The target is mitochondrial distribution and morphology protein 35, from Saccharomycodaceae.

Target sequence: MGQSISSPVPVFAKECTELHKKYDQCFSTWYDKEFLKGESMENPCLDQWTDYMQCVNVALIKKGIRSIDTFDKEDLPDNIGEVLKQHAASQESTSEKNA

Starting binder sequence: SIREMAEEAILAILSMPRKSRVNVVKEFIRKVIEERKLSKKMEEKLRRHLELIEKNEKLANIHPMGFIEKIYEEVEKDEALQ

In silico complex, binder last:
Amino acid sequence: MGQSISSPVPVFAKECTELHKKYDQCFSTWYDKEFLKGESMENPCLDQWTDYMQCVNVALIKKGIRSIDTFDKEDLPDNIGEVLKQHAASQESTSEKNA
Amino acid sequence: SIREMAEEAILAILSMPRKSRVNVVKEFIRKVIEERKLSKKMEEKLRRHLELIEKNEKLANIHPMGFIEKIYEEVEKDEALQ
Repeated sequence: MGQSISSPVPVFAKECTELHKKYDQCFSTWYDKEFLKGESMENPCLDQWTDYMQCVNVALIKKGIRSIDTFDKEDLPDNIGEVLKQHAASQESTSEKNA
Repeated sequence: SIREMAEEAILAILSMPRKSRVNVVKEFIRKVIEERKLSKKMEEKLRRHLELIEKNEKLANIHPMGFIEKIYEEVEKDEALQ
């Protein structure tokens, strides 16, 4: 019963919402105009997809859902090590106040 | 619900190698057709999706989440109109 129907984006990836919107707009346009007609077999949205996918994969690692070593290198940003170090430091500061 | 089905498919895709992702997309579409009460027009549209994906599986391997999210939105809207 407490189910939200407002968005299919996984809840664990809320920080990726702006990137998701850009990807969704690009994909939906291509989908409606070309894919359903069977006319284009190329995907025009690779940049938007890459940005969104990297954001989601970082979120999966931060939440402990997937391990960093299970991802292909191209699916993660080059600075993933720095991003994860900064995230851990921020969580410790927040958790101390709430503890 | 269609949202739960879409979320399961997205999580499965995120756990998989790229080459296997089209199978999750196709199975999601098949489950939706089998398990949801779709209008005739929506069912025909989803079977069309399966046909197009089977002709070029690269599209679903590259953009599996786009297909799942788009189909989720359209089915949710179709169910709301019924």

All structures and effects on binding described here came from computational prediction, not from laboratory measurement.

## Round 1: R18N+Y72I

With R18N+Y72I, binding was expected to stay level with the starting design, which remained the incumbent. In binder helix 2, R18 had formed salt bridges with target E74 and D75, and in helix 4, Y72 had rested against target P8. Neither replacement kept a steady contact, so these interactions may have contributed little, as is common for exposed salt bridges.

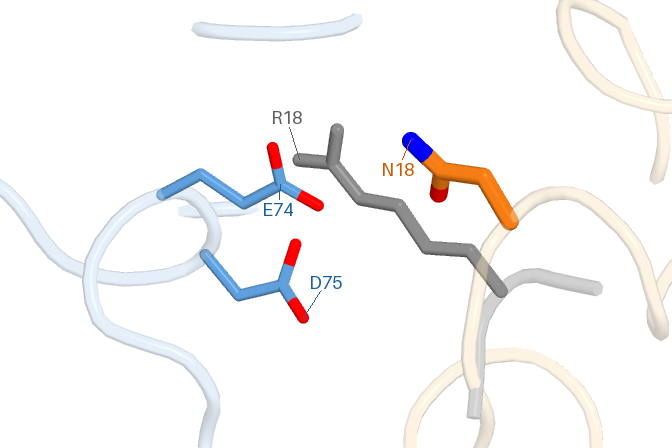
Binder swap R18N beside target E74 and D75, with the old side chain gray, the new one orange and target residues blue. In every panel, a dashed line is a polar contact in that particular model; the description keeps to bonds found in a majority of the models.

## Round 2: E7I+L59I+E69D

E7I+L59I+E69D was predicted to leave the strength of the complex essentially unchanged and was not kept. Binder I7, in helix 1, settled against target P8, which the glutamate had only grazed. In helix 4, I59 kept contact with target W30 and added S40. The shorter D69 hydrogen-bonded to target S7 and H20 but gave up packing against P8 and H20. Gains and losses may have cancelled.

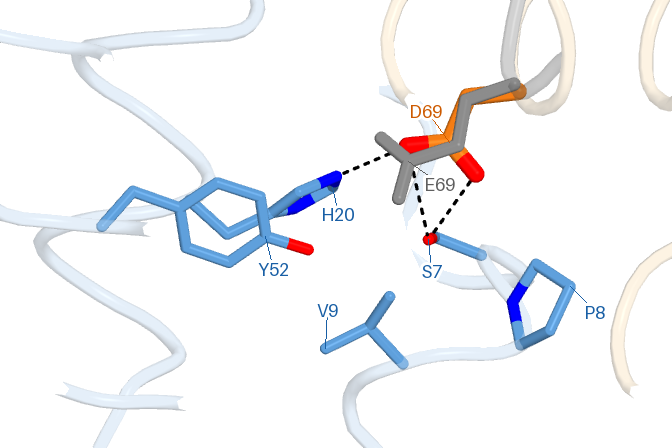
Binder swap E69D with target S7, P8, V9, H20 and Y52.

## Round 3: H49Y+E76A

If H49Y+E76A were made, predicted binding would be much the same, so the incumbent stayed. In binder helix 3, Y49 reproduced the histidine's hydrogen bond to target Y31 and its packing against Y31 and F35, while also reaching L36. A76, in helix 4, picked up target I5. One polar ring had apparently stood in for another, and the extra contacts brought no clear benefit.

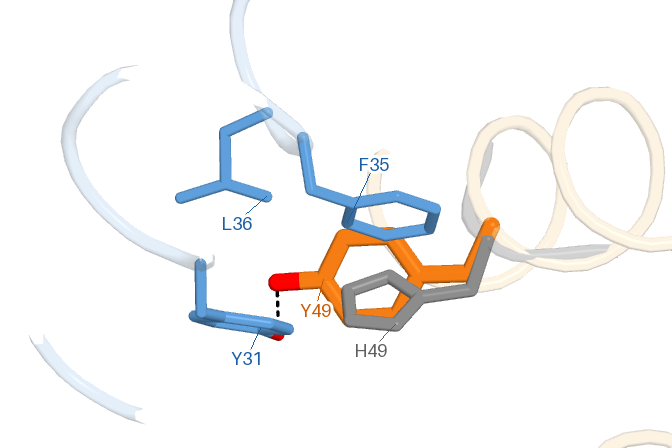
Binder swap H49Y with target Y31, F35 and L36.

## Round 4: R3Y+H49R

Relative to the incumbent, R3Y+H49R was predicted to bind better, and both swaps were carried forward. Near the start of binder helix 1, R3 had hardly reached the target. Y3 lay against target S7 and P8 and hydrogen-bonded to the S7 backbone. Binder R49 preserved the hydrogen bond to target Y31 but packed against L36 instead of Y31 and F35.

Aromatic rings pair well with proline, so anchoring the target's N-terminal loop is a plausible explanation, although the swaps were not tested separately.

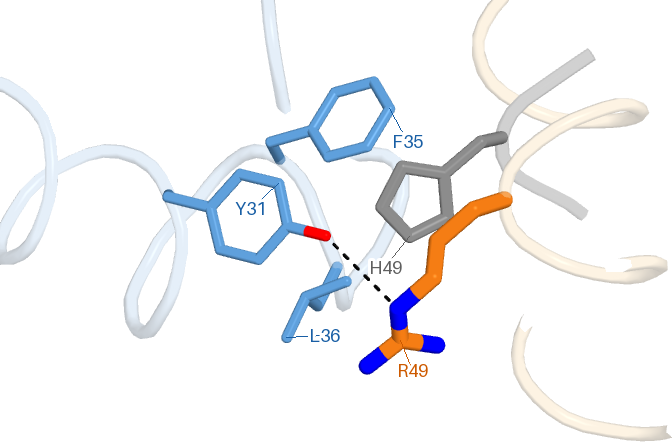
Binder swap H49R with target Y31, F35 and L36.

## Round 5: R49L+E69L

According to the model, R49L+E69L likely diminished binding, and it was dropped. Binder L49 touched target F35 but could not hydrogen-bond to Y31. Binder L69 packed against target P8, V9 and H20 and removed a negative charge near D24, at the price of the hydrogen bond to H20. The new nonpolar contacts apparently did not make up for what was lost, though either swap could have been responsible.

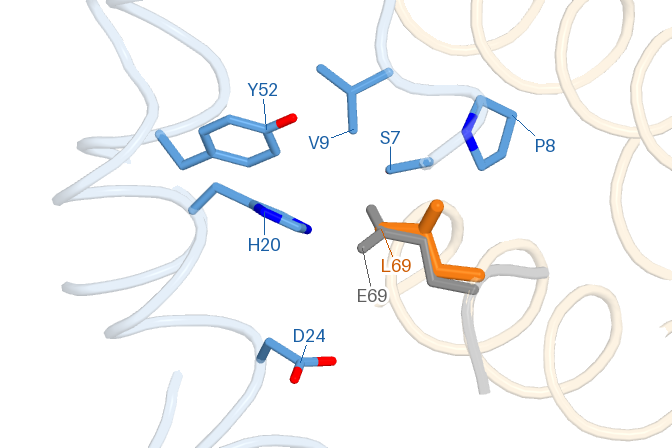
Binder swap E69L with target S7, P8, V9, H20, D24 and Y52.

## Round 6: R21A+F67A+E76Y

With R21A+F67A+E76Y, binding was expected to fall far below that of the incumbent, which stayed. No reliable pose emerged, so only the old contacts can be read. Binder R21, in helix 2, had sat near the like-charged target R66, and binder E76 had hydrogen-bonded to target S6. F67, in binder helix 4, had nestled among target F27, W30, Y31 and F35. Alanine cannot fill such an aromatic pocket, making F67A the likeliest cause, though an unproven one.

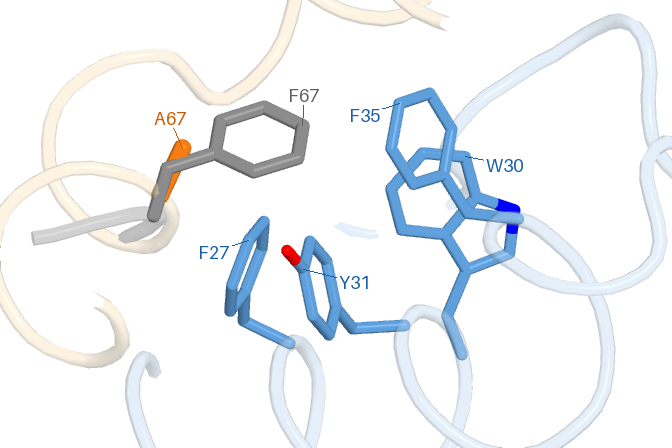
Binder swap F67A with target F27, W30, Y31 and F35.

## Round 7: I62T+M65Q

I62T+M65Q was predicted to weaken the complex greatly and was set aside. In binder helix 4, I62 had packed against target N43 and made a backbone hydrogen bond to W49, while M65 had lain against target Y52 and M53. Both swaps put polar groups beside a largely nonpolar surface. That may have been costly in this sequence, but the pose was too uncertain to tell.

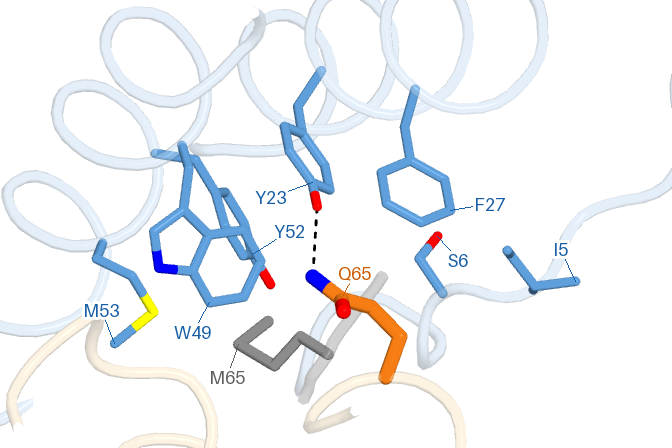
Binder swap M65Q with target residues including Y23, F27, W49, Y52 and M53.

## Round 8: Y3N+M65Y+E73A

If Y3N+M65Y+E73A were made, binding would be expected to suffer, so the incumbent was retained. Binder N3 lost the tyrosine's hold on target S7 and P8, and nearby binder A6 also let go of P8. The bulkier binder Y65 touched target W49 and Y52 rather than Y52 and M53. A73, in binder helix 4, removed a like charge near target D24. The result fitted a useful role for Y3, although the larger residue at 65 may also have mattered.

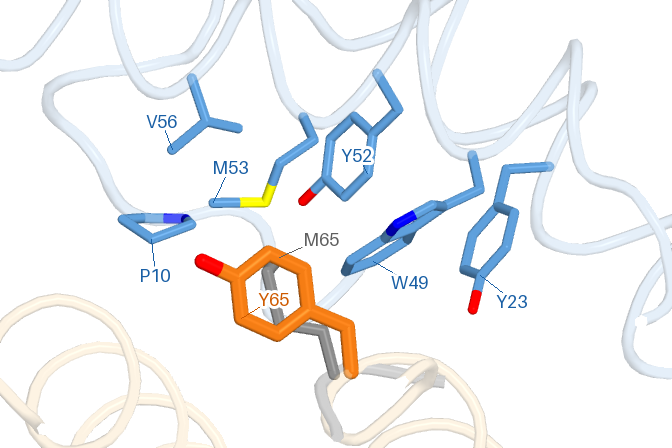
Binder swap M65Y with target P10, Y23, W49, Y52, M53 and V56.

## Round 9: M65E+G66N+E69S

Relative to the incumbent, M65E+G66N+E69S was predicted to bind far worse, and it was discarded. The model found no dependable arrangement of the chains. Previously, binder M65 had lain against target Y52 and M53, G66 in the same helix had skimmed target Y23 and F27, and E69 had hydrogen-bonded to target H20. Introducing a charge by a nonpolar patch, crowding the glycine's space and shortening residue 69 could each have contributed.

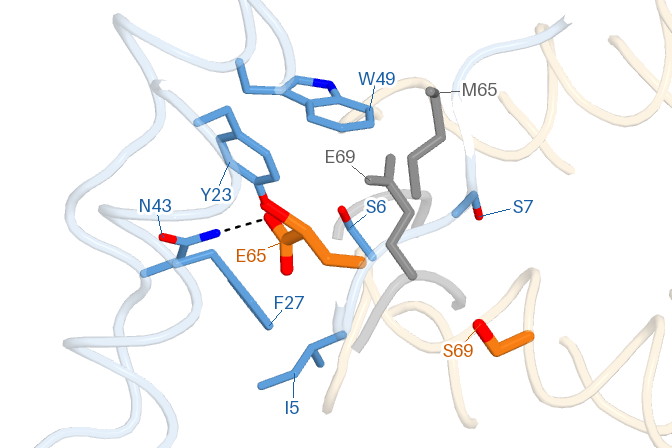
Binder swaps M65E+E69S with target I5, S6, S7, Y23, F27, N43 and W49.

## Round 10: M65E+G66L

From what the model said, M65E+G66L likely reduced binding, and the incumbent held. Binder E65 kept target Y52 but lost M53, while L66 packed against target Y23 and F27. Elsewhere, binder H63 lost target W49, and hydrogen bonds from binder L14 to target R66 and from binder E74 to target Y31 disappeared. Leucine may have wedged the surfaces apart, or the charge at 65 may have been poorly accommodated.

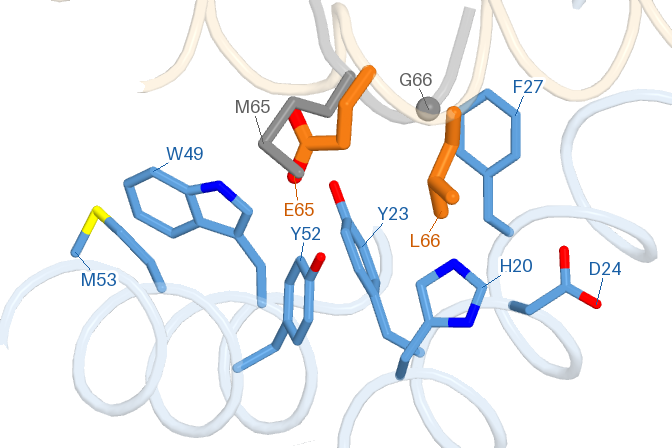
Binder swaps M65E+G66L with target residues including Y23, F27, W49, Y52 and M53.

## Round 11: S15L+P64A+A80R

With S15L+P64A+A80R, binding was expected to increase, and this variant became the incumbent. In binder helix 1, L15 packed against target R66, which serine had only brushed; arginine's long stem offers leucine a nonpolar surface. In helix 4, R80 came just within reach of target S4 and I5, and position 64 had no steady contact before or after. Alanine there may have eased the helix's backbone geometry, but these modest contact changes did not reveal which swap helped.

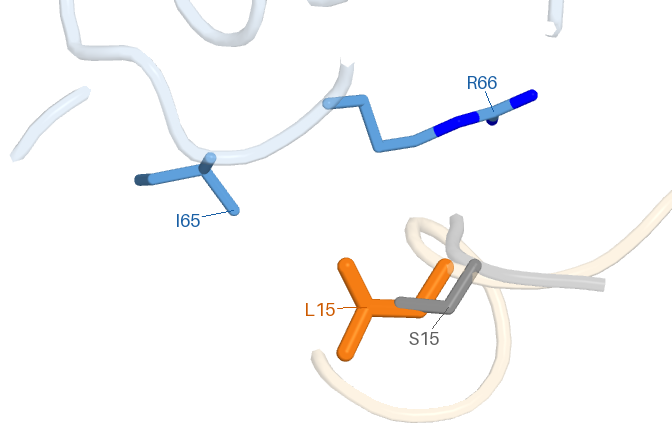
Binder swap S15L with target I65 and R66.

## Round 12: I62T+M65Q

Applied to the new incumbent, I62T+M65Q was predicted to strengthen the complex, and both swaps were adopted. Binder T62 retained the packing and backbone hydrogen bond that isoleucine had made with target W49. Binder Q65 lay against target Y52 as methionine had, and added a hydrogen bond to it.

The same pair had fared very badly in round 7, so its effect depended on S15L+P64A+A80R. P64A, lying between the two positions, may have let the helix accommodate them, though this was not isolated.

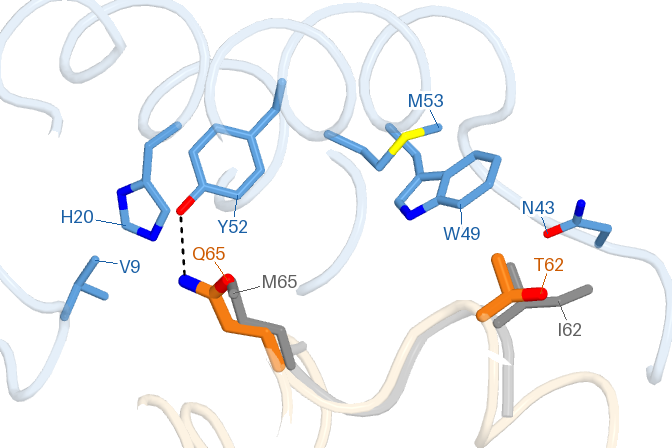
Binder swaps I62T+M65Q with target V9, H20, N43, W49, Y52 and M53.

## Round 13: T62S+E74I

If T62S+E74I were made, computed binding would be little affected, and the pair was not kept. Binder S62 maintained the contacts with target W49, as expected for a hydrogen bond made through the backbone. Binder I74, in helix 4, lost the glutamate's hydrogen bond and packing with target Y31, suggesting that these were dispensable.

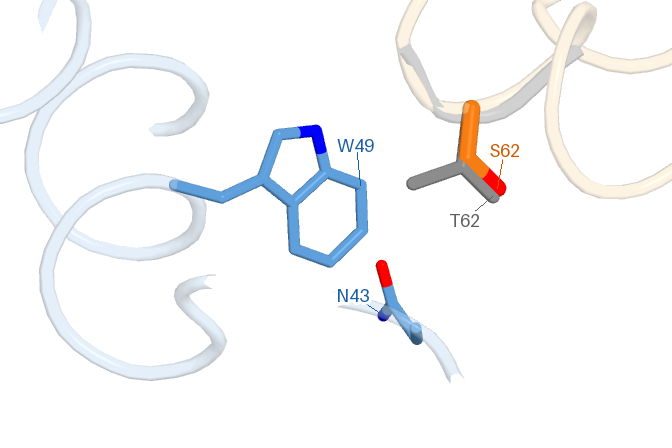
Binder swap T62S with target N43 and W49.

## Round 14: L11E+L15R+E69L

L11E+L15R+E69L was predicted to bind about as well as the incumbent, which stayed. In binder helix 1, E11 lost the leucine's contact with target P10, while R15 packed against target I65, which L15 had only lightly touched in this model. Binder L69 gave up target H20, kept V9 and gained P8. Its apparent tolerance here pointed toward R49L as the liability in round 5, although the backgrounds differed.

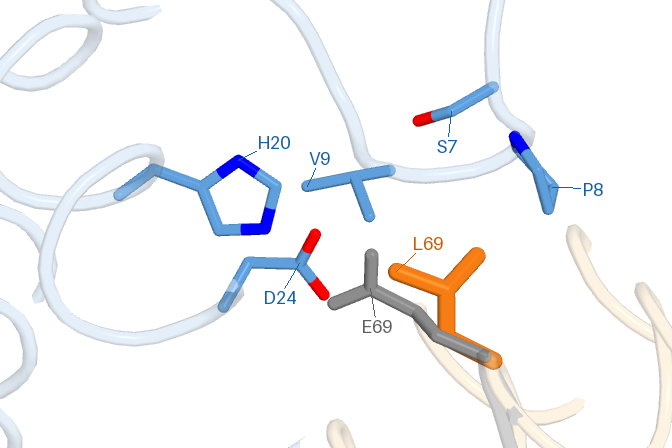
Binder swap E69L with target S7, P8, V9, H20 and D24.

## Round 15: L59M+E73N+R80K

By the model's account, L59M+E73N+R80K likely lowered binding, and it was rejected. Binder M59 touched target W30 and N43 just as leucine had. Binder N73 removed the like charge near target D24, and K80 lost a faint contact with target I5. These changes explained little. The cost may have been indirect, since hydrogen bonds from binder H63 to target N43 and from binder L14 to target R66 were also lost.

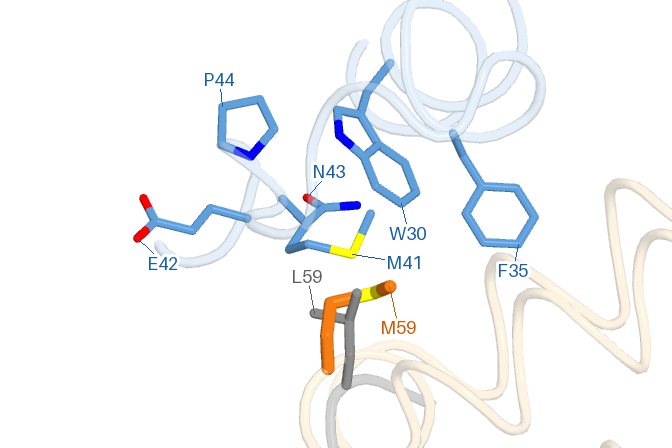
Binder swap L59M with target W30, F35, M41, E42, N43 and P44.

## Round 16: L11F+L14M+E73R

With L11F+L14M+E73R, binding was expected to stay level, leaving the incumbent in place. In binder helix 1, F11 added target F12 to its P10 contact. M14 added target P10 while keeping F12, V56 and the backbone hydrogen bond to R66. Binder R73 turned the repulsion with target D24 into a salt bridge. Each change looked attractive, and the contacts did not explain why no gain was predicted.

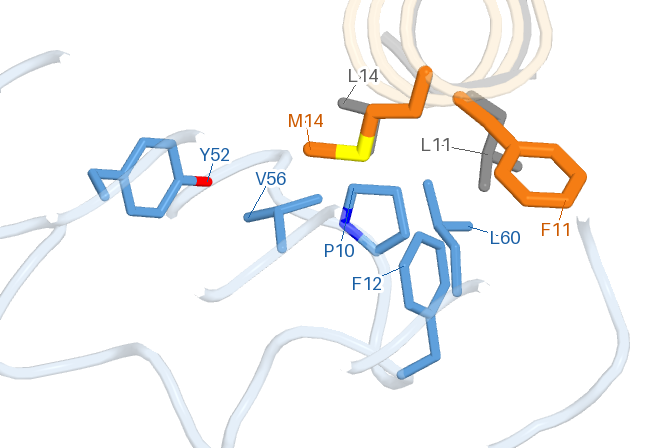
Binder swaps L11F+L14M with target P10, F12, Y52, V56 and L60.

## Round 17: L52F+N56Q

L52F+N56Q was predicted to weaken the complex severely and was not adopted. L52, in binder helix 3, had packed against target F35 and L36. N56, in the following loop, had rested on target M41 and hydrogen-bonded to its backbone. Neither larger replacement held a steady contact. The pose shifted, also pulling binder Y3 and I10 off target P8 and binder L14 off target F12. This region may have had little room for extra bulk.

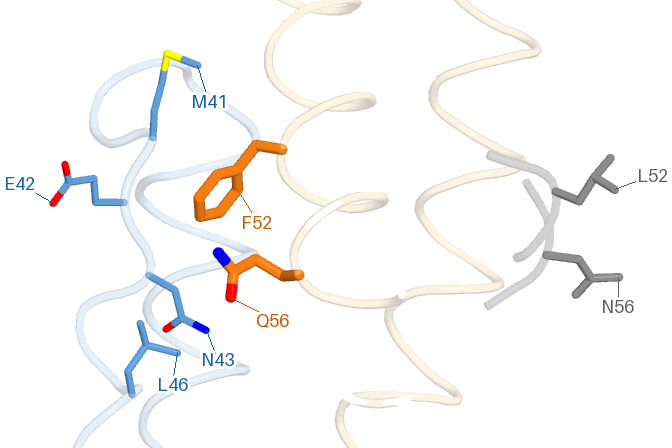
Binder swaps L52F+N56Q with target M41, E42, N43 and L46, the old binder overlaid on the new pose.

## What the target wants

The best design was the round 12 incumbent, carrying R3Y+S15L+H49R+I62T+P64A+M65Q+A80R. It had a confidently modelled interface and was predicted to bind far better than the starting design.

Final binder sequence: SIYEMAEEAILAILLMPRKSRVNVVKEFIRKVIEERKLSKKMEEKLRRRLELIEKNEKLANTHAQGFIEKIYEEVEKDERLQ

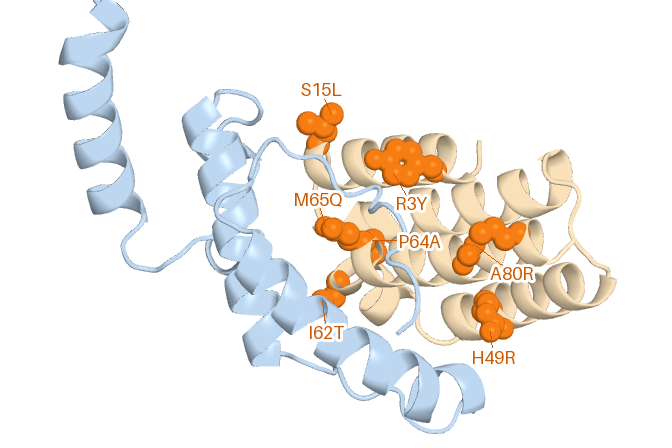
The whole final complex, with the target pale blue, the binder pale orange and side chains that differ from the start as orange spheres.

The predictions favored an interface centered on binder helix 4. Aromatic F67 sat among target F27, W30, Y31 and F35. Binder H63, never swapped, combined ring packing with hydrogen bonds to target Y23 and N43. Small, polar side chains suited binder position 62, by target W49, and neutral glutamine suited 65, by target Y52, but only once S15L+P64A+A80R was present.

On one flank, the predictions favored an aromatic residue at binder position 3 against target S7 and P8, with nonpolar I10 and L14 covering target P8 through F12. On the other, they favored a side chain at binder 49 able to hydrogen-bond to target Y31, with L52 against target F35 and L36, and N56 against target M41.

The changes to avoid, each seen only alongside other swaps, were shrinking binder F67, enlarging G66, L52 or N56, and placing glutamate or tyrosine at 65. Charge pairing seemed to matter less: neither the variant that lost binder R18's salt bridges nor the one that added a bridge to target D24 appreciably changed predicted binding.